# Reading a minibinder interface on a DUF1287 protein

The target is a bacterial DUF1287 domain-containing protein: MCGTASLTRQLQAQPILNMQPGDVLIRGGFPGHAVIVMDMAENAAGEKIYLLAQSYMPAQDIHILNNPNNKTMSPWYVLNNQDDIQTPEYFFTKEQLKTW

The starting binder has 78 residues: EEYFKFAPPDDFTSKSPKSEKLFEGVKKVPKEEPNPEGWLSKIEEIFEKIVDDDDDDDPEILYRIAESLYLLLLLNFL

The predicted pose of the binder on its target:
Amino acid sequence: MCGTASLTRQLQAQPILNMQPGDVLIRGGFPGHAVIVMDMAENAAGEKIYLLAQSYMPAQDIHILNNPNNKTMSPWYVLNNQDDIQTPEYFFTKEQLKTW
Amino acid sequence: EEYFKFAPPDDFTSKSPKSEKLFEGVKKVPKEEPNPEGWLSKIEEIFEKIVDDDDDDDPEILYRIAESLYLLLLLNFL
């Protein structure tokens, strides 16, 4: 089994508006930090929202991330091409979305 | 307890019809500090449920999520 470098080479750039469940936001060099798009939802108007999950260092279980910038929608994030993504502990730019 | 139910607001429809199954064991906020052995075992359990699920859901979505979970494992434990 290959390490993180091999897996990250399999990831492809994903335009933010094309986000799908299973996509990742990944930042930094090697090693970096990543969160997963665990679910998405859409309404009749075509608005999309998504859930993110991460794990901290070995001491923490995988968990769903609260949305610190939208208490009403938390833990859901609203998908748009205007804003970058702020999670409780990490910041991601729209260009950091990757897919398999 | 709440970490097993992440329903979207009423007018939204989820794209992952097995969301409850995917979130089994996933917490909204960690309550206790897990040990690394428990974390790896939990990821393997989730991965096995996704891969070996005999219900007919969209397997590509589940497979992509399993790959992403494995990447998280490598980033946090290796």
């Amino acid at each position: 089994m290959c390490g993180t470098a091999s897996l990250t080479r399999q990831l492809q750039a994903q335009p933010i508006l094309n986000m799908q469940p299973g996509d990742v936001l990944i930042r930094g060099g090697f090693p970096g930090h990543a969160v997963i798009v665990m679910d998405m939802a859409e309404n009749a108007a075509g608005e999309k929202i998504y859930l993110l999950a991460q794990s901290y260092m070995p001491a923490q279980d995988i968990h769903i991330l609260n949305n610190p910038n939208n208490k009403t929608m938390s833990p859901w994030y609203v998908l748009n091409n205007q804003d970058d993504i702020q999670t409780p502990e990490y910041f991601f730019t729209k260009e950091q979305l990757k897919t398999w | 307890e709440e970490y097993f139910k992440f329903a979207p607001p009423d007018d939204f429809t989820s794209k992952s019809p097995k969301s409850e199954k995917l979130f089994e064991g996933v917490k909204k906020v960690p309550k206790e500090e897990p040990n690394p052995e428990g974390w790896l075992s939990k990821i393997e359990e989730i991965f096995e449920k996704i891969v070996d699920d005999d219900d007919d859901d969209d397997p590509e979505i589940l497979y992509r999520i399993a790959e992403s979970l494995y990447l998280l494992l490598l980033l946090n434990f290796l």

The site centres on the target's strands, including the hydrophobic residues I36, M38, I62 and I64. The binder's opening loop runs along target D39 to N43, its first helix lies over M38 and I64, and its third helix stretches from P21 past I36 to L7 and W100.

All structures and binding outcomes here are computed predictions, with no assay behind them. Each step is compared with the parent sequence, the best design up to that point. Substituted residues always belong to the binder, and the partners they touch belong to the target.

## Step 1

Do D to Y at position 11, T to V at 13 and E to K at 67 weaken predicted binding? D11 grazes E42 to A44, T13 forms a backbone hydrogen bond with E42, and E67 rests on W100.

Result: No, predicted binding is about the same, and the parent stays. Y11 remains peripheral, and V13 keeps a bond that needs no particular side chain. K67 adds a hydrogen bond to Q10, without evident net benefit.

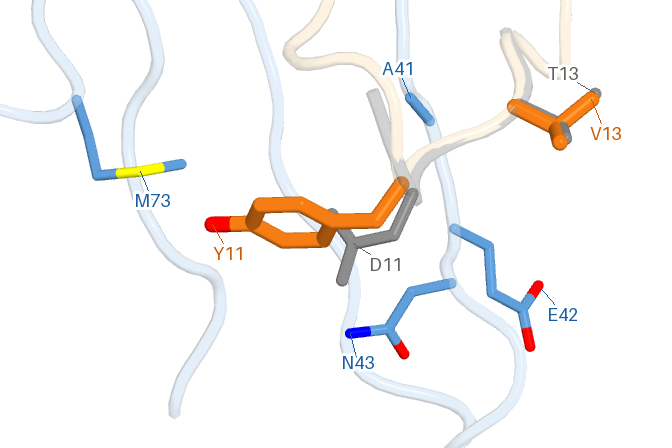
Binder substitutions T13V and D11Y near target E42, N43 and M73, with old side chains gray, new ones orange and target residues blue. Each close-up shows one of several predicted models, with close polar atoms joined by dashes; the discussion ignores those that don't recur across predictions.

## Step 2

With K to H at position 28, R to E at 64, and L to Q at 69 and 72, is binding tightened or loosened? K28 is marginal. R64 hydrogen-bonds to Q20, P21 and T99 and pairs with D23. Both leucines touch I36, and L72 also meets A34 and Q54.

Result: Loosened, by the look of the prediction, with no reliable bound structure. Placing an acid beside D23 and polar amides against I36 could each be costly.

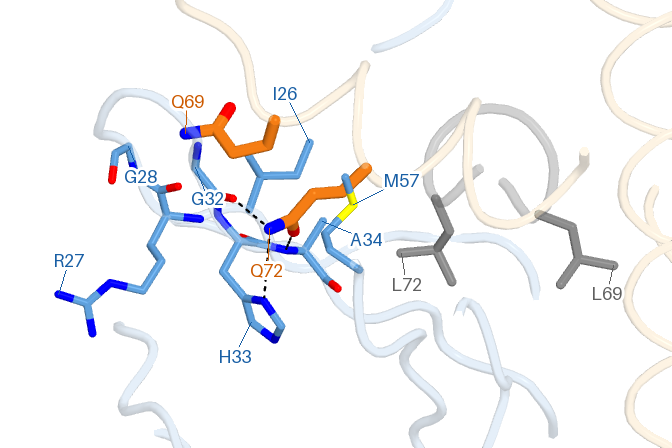
L72Q and L69Q, shown with target H33, A34 and M57.

## Step 3

Is the effect of T to V at position 13 and S to V at 19 on affinity positive, negative or null? T13 bonds to the E42 backbone, and S19 hydrogen-bonds to D39.

Result: Positive in the model, and this becomes the parent sequence. V13 keeps its backbone bond, while V19 trades the polar contact for packing on M38. Since V13 also appears in the neutral first step, the added hydrophobic contact at 19 is the likelier cause, though it is never tested alone.

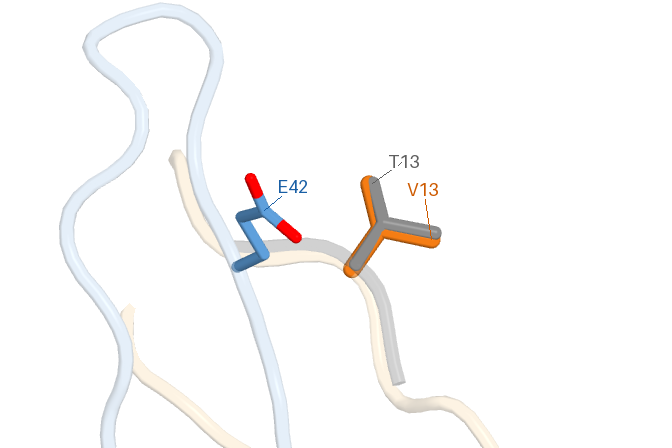
T13V beside target E42.

## Step 4

Do F to T at position 12, E to L at 32 and L to E at 71 give a stronger binder, a weaker one or no change? F12 lies against A41, E42, N43, E47 and I49. E32 skims A59, and L71 sits on L7 and W100.

Result: A far weaker predicted binder, with no dependable pose. Shrinking the ring at 12 and putting a charge against two nonpolar partners at 71 are both plausible causes.

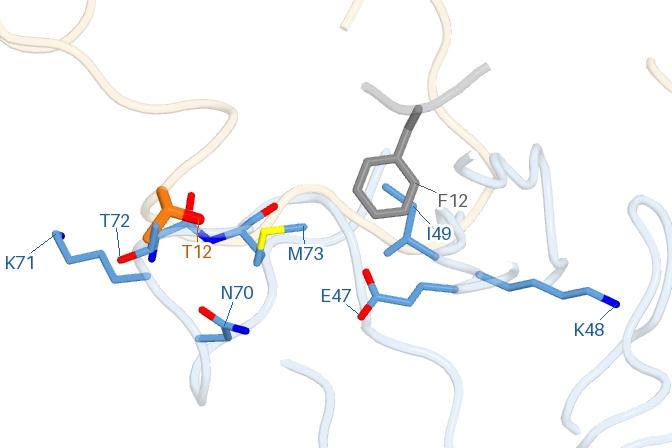
F12T near target E47, K48 and I49, with the variant overlaid on the parent's pose.

## Step 5

Do F to N at position 4, D to T at 11, F to I at 12 and F to H at 23 weaken binding? F4 touches P75, D11 hydrogen-bonds to N43, F12 covers the patch around A41 and I49, and F23 meets M38, I62 and I64.

Result: Yes, predicted binding is much weaker, and the model cannot place the binder confidently. Isoleucine may cover too little at 12, and polar histidine may suit the greasy surface under 23 poorly.

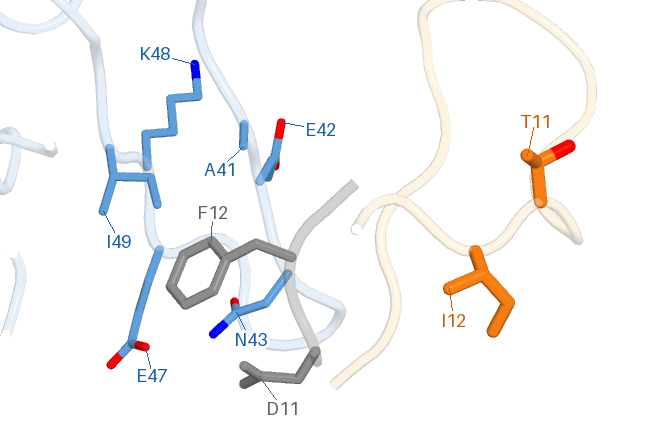
F12I and D11T near target A41, N43 and I49, overlaid on the parent's pose.

## Step 6

With F to Y at position 4, F to W at 12 and E to Q at 20, is binding tightened or loosened? F4 rests on P75, F12 lies by A41 and I49, and E20 sits near the like charge of D39.

Result: Seemingly neither, in the prediction, so the parent stands. W12 extends to K48 and M73, and Q20 hydrogen-bonds to D39. Y4 loses P75, however, and binder F23 loses I64, so gains and losses may cancel.

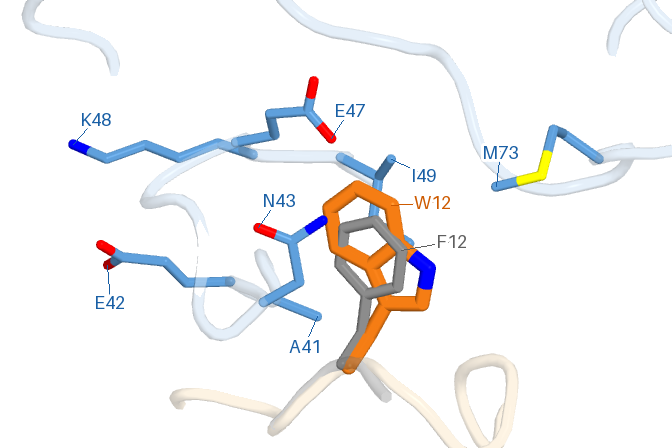
F12W among target A41, I49, K48 and M73.

## Step 7

What is the effect on affinity of F to K at position 12, L to V at 71, L to M at 74 and F to M at 77? F12 covers A41 and I49, L71 touches L7 and W100, L74 touches L7, and F77 touches P58.

Result: Strongly negative in the model, which finds no convincing complex. Lysine lacks the broad ring at 12, and valine may be too short at 71, but these effects cannot be separated.

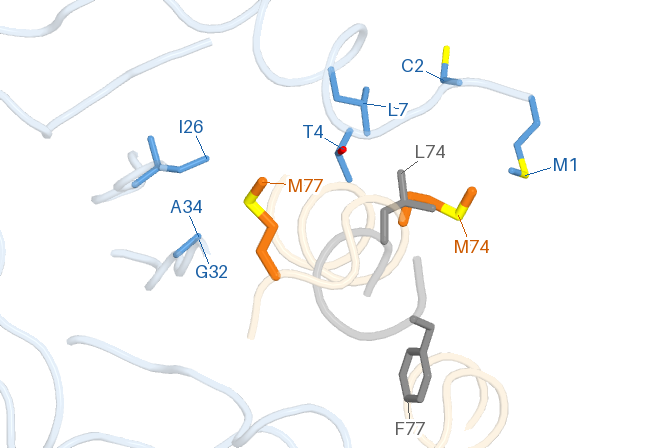
F77M and L74M with target M1, T4 and L7, overlaid on the parent's pose.

## Step 8

Sort this set as stronger, weaker or unchanged: F to M at positions 4 and 23, E to K at 32 and L to I at 72. F4 meets P75, F23 meets M38, I62 and I64, E32 brushes A59, and L72 meets A34 and I36.

Result: No real change is predicted, and the parent is kept. M4 and K32 make no lasting contact, M23 shifts to I62 and H63, and I72 adds V35 and S55. Positions 23 and 72 appear to accept other hydrophobic shapes.

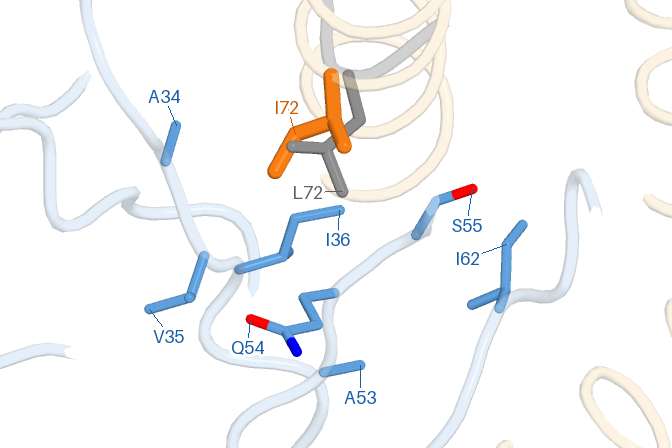
L72I against target A34, V35, I36 and S55.

## Step 9

Do F to M at position 23, E to L at 33, L to Y at 71 and L to M at 72 weaken binding? F23 covers M38, I62 and I64, and E33 grazes P58 and A59. L71 touches L7 and W100, and L72 touches A34 and I36.

Result: No, modelled binding is about level, and nothing is carried forward. M23 and M72 keep the old partners, Y71 holds W100 but loses L7, and L33 is out of contact. Most of the nonpolar packing survives, which probably explains the tie.

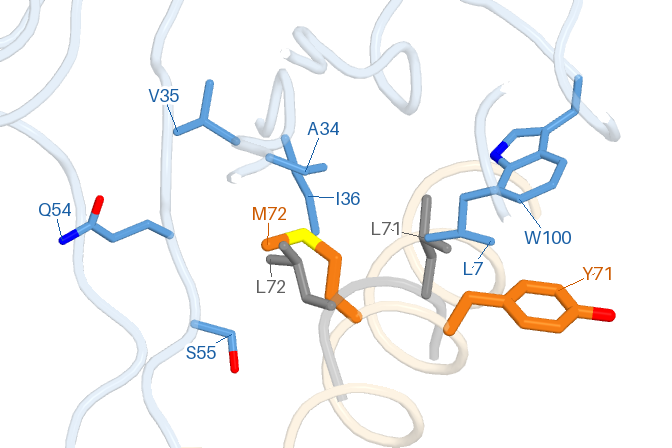
L72M and L71Y with target L7, A34, I36 and W100.

## Step 10

With F to L at position 23, I to E at 61 and E to K at 67, is binding tightened or loosened? F23 lies on M38, I62 and I64, I61 on P21, and E67 on W100.

Result: Tightened, by the look of the prediction, making this the new parent sequence. All three retain their partners, and K67 again bonds to Q10. Binder L22 now reaches M38, and binder A7 gains a backbone hydrogen bond to W76. Leucine at 23 may let the helix settle better, but no one substitution can take the credit.

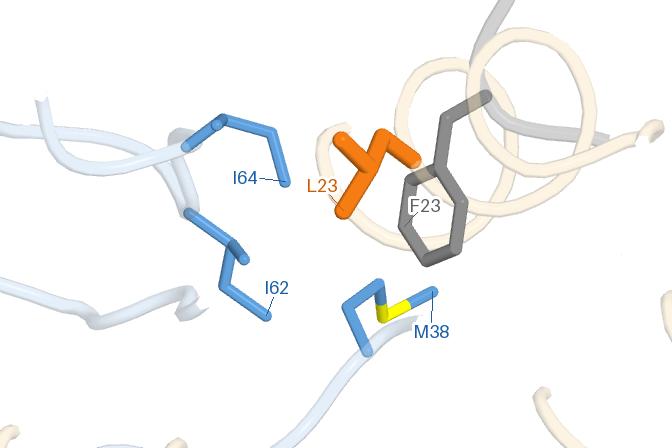
F23L against target M38, I62 and I64, with the old binder overlaid on the new pose.

## Step 11

How do D to Y at position 11, L to Q at 22, R to S at 64 and N to S at 76 affect affinity? D11 is peripheral and L22 touches M38. R64 contacts Q20, G22 and W100 and bonds to the P21 backbone, while N76 bonds to the S55 backbone.

Result: The predicted effect is strongly negative, with no trustworthy pose. Y11 is tolerated in step 1, so suspicion falls on the polar residue beside M38 and the two serines, which may be too short for the old hydrogen bonds.

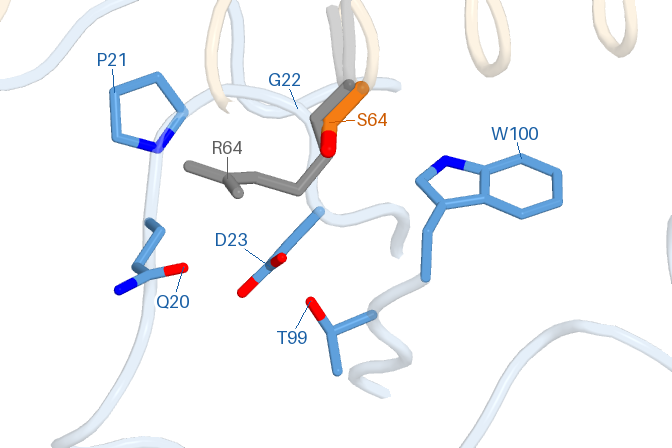
R64S near target Q20, P21, G22 and W100.

## Step 12

Stronger, weaker or unchanged: F to W at position 6, F to M at 12, L to E at 22 and K to L at 27? F6 sits on L51 and I64, F12 by A41 and I49, L22 on M38, and K27 on D61.

Result: A much weaker binder is predicted. W6 moves to M38 and D39, E22 loses contact, and L27 lands on M38, I62 and I64. M12 keeps most of its partners, but binder A7 loses its bond to W76. The shifts suggest that the loop and first helix sit in a less favorable arrangement.

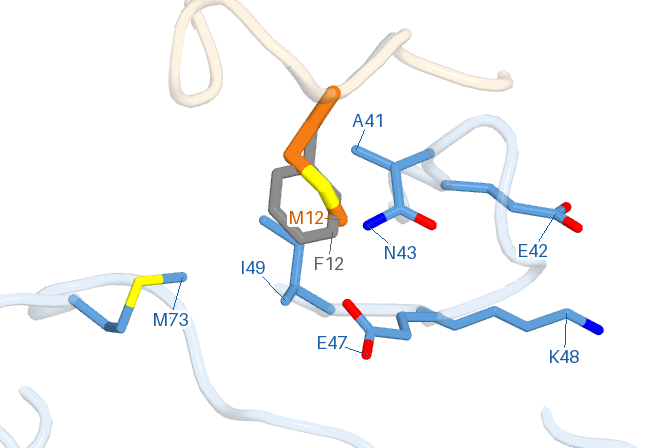
F12M among target A41, E42, K48 and I49.

## Step 13

Do F to D at position 4, I to V at 65, L to I at 73 and L to H at 78 weaken binding? F4 has no stable partner in this parent. I65 touches P21, G22 and M38, L73 touches I62, and L78 skims T4.

Result: No, predicted binding is stronger, and this is now the parent sequence. V65 and I73 keep the same partners, while D4 and H78 stay largely clear of the target. Binder L71 gains V24 and N76 gains A59, hinting at a better-seated third helix, though the contacts do not fully explain the gain.

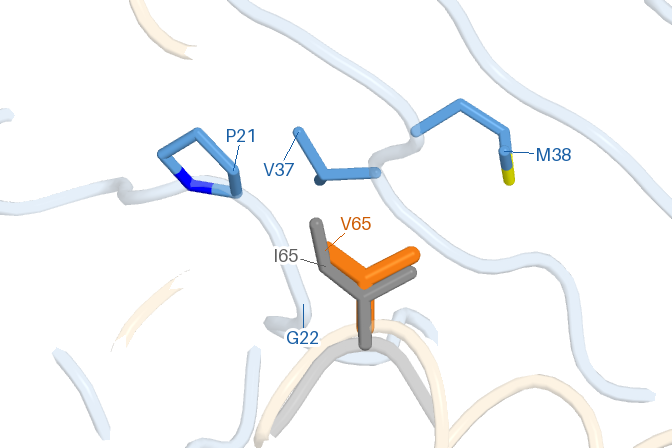
I65V beside target P21, G22 and M38.

## Step 14

With L to Q at position 71 and L to F at 72, is binding tightened or loosened? L71 touches L7, V24 and W100, and L72 touches A34, I36 and Q54.

Result: Loosened, going by the model. Q71 keeps only W100, while F72 adds V35. Since tyrosine at 71 loses L7 without evident cost in step 9, glutamine's polarity may matter more than that lost contact. The bulk of F72 could also contribute.

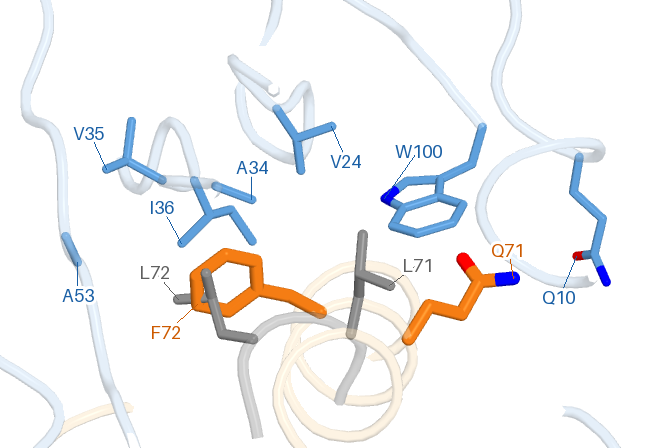
L72F and L71Q with target V24, A34, I36 and W100.

## Step 15

Is the effect of A to I at position 7, R to A at 64, V to E at 65 and K to V at 67 positive, negative or null? A7 bonds through its backbone to W76. R64 and V65 flank P21 and G22, V65 also touches M38, and K67 contacts Q10 and W100.

Result: Sharply negative for predicted affinity, with no well-defined complex. Two hydrogen-bonding side chains disappear, and a charge at 65 probably sits badly against P21 and M38.

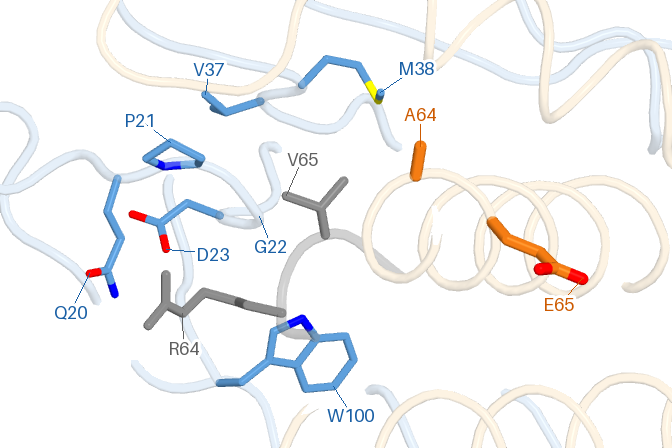
R64A and V65E near target P21, G22 and M38, overlaid on the parent's pose.

## Step 16

Which bin fits L to F at position 23, L to A at 69 and L to I at 74: stronger, weaker or unchanged? L23 meets M38, I62 and I64, L69 meets I36, M38 and I62, and L74 meets T4.

Result: A far weaker predicted binder. F23 swaps I64 for I36, I74 keeps T4, and A69 only brushes I36. Earlier parents carry F23, so the likeliest cause is the gap alanine leaves over the central hydrophobic patch.

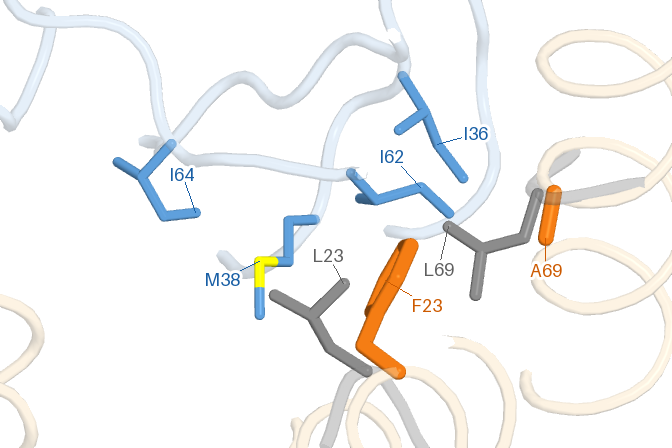
L23F and L69A over target I36, M38, I62 and I64.

## The best design

The overall best comes from step 13 and also carries the substitutions of steps 3 and 10. It is predicted to bind far better than the start, with a confidently modelled interface: EEYDKFAPPDDFVSKSPKVEKLLEGVKKVPKEEPNPEGWLSKIEEIFEKIVDDDDDDDPEELYRVAKSLYLLILLNFH

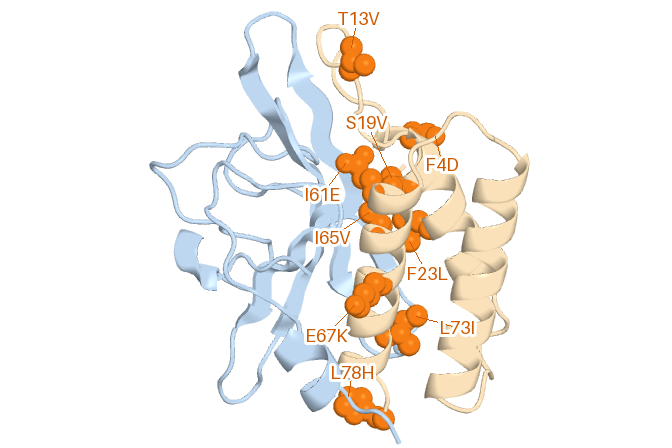
The final complex, with the target pale blue, the binder pale orange and side chains that differ from the start as orange spheres.

## What this target wants

The predictions favor hydrophobic cover over target I36, M38, I62 and I64, supplied by binder V19, L23, V65, L69, L72 and I73. Methionine is tolerated at 23, as are isoleucine and methionine at 72. Position 71 seems to need a sizeable, mostly nonpolar side chain, leucine or tyrosine, against target W100.

In the binder's loop, they favor an aromatic at 12 beside target A41 and I49, F6 on target L51 and I64, and backbone pairing from positions 13 and 15 to target E42 and M40. On the third helix, the best design keeps R64 and S68 bonded to the target backbone at P21 and G22, and K67 bonded to target Q10.

The models argue against polar or charged residues at binder positions 22, 23, 65, 69, 71 and 72, against shrinking L69, and against giving up R64 or the ring at 12. Because the substitutions come in groups, these warnings describe recurring patterns rather than isolated effects. Peripheral positions such as 4, 11, 32 and 33 appear much more forgiving.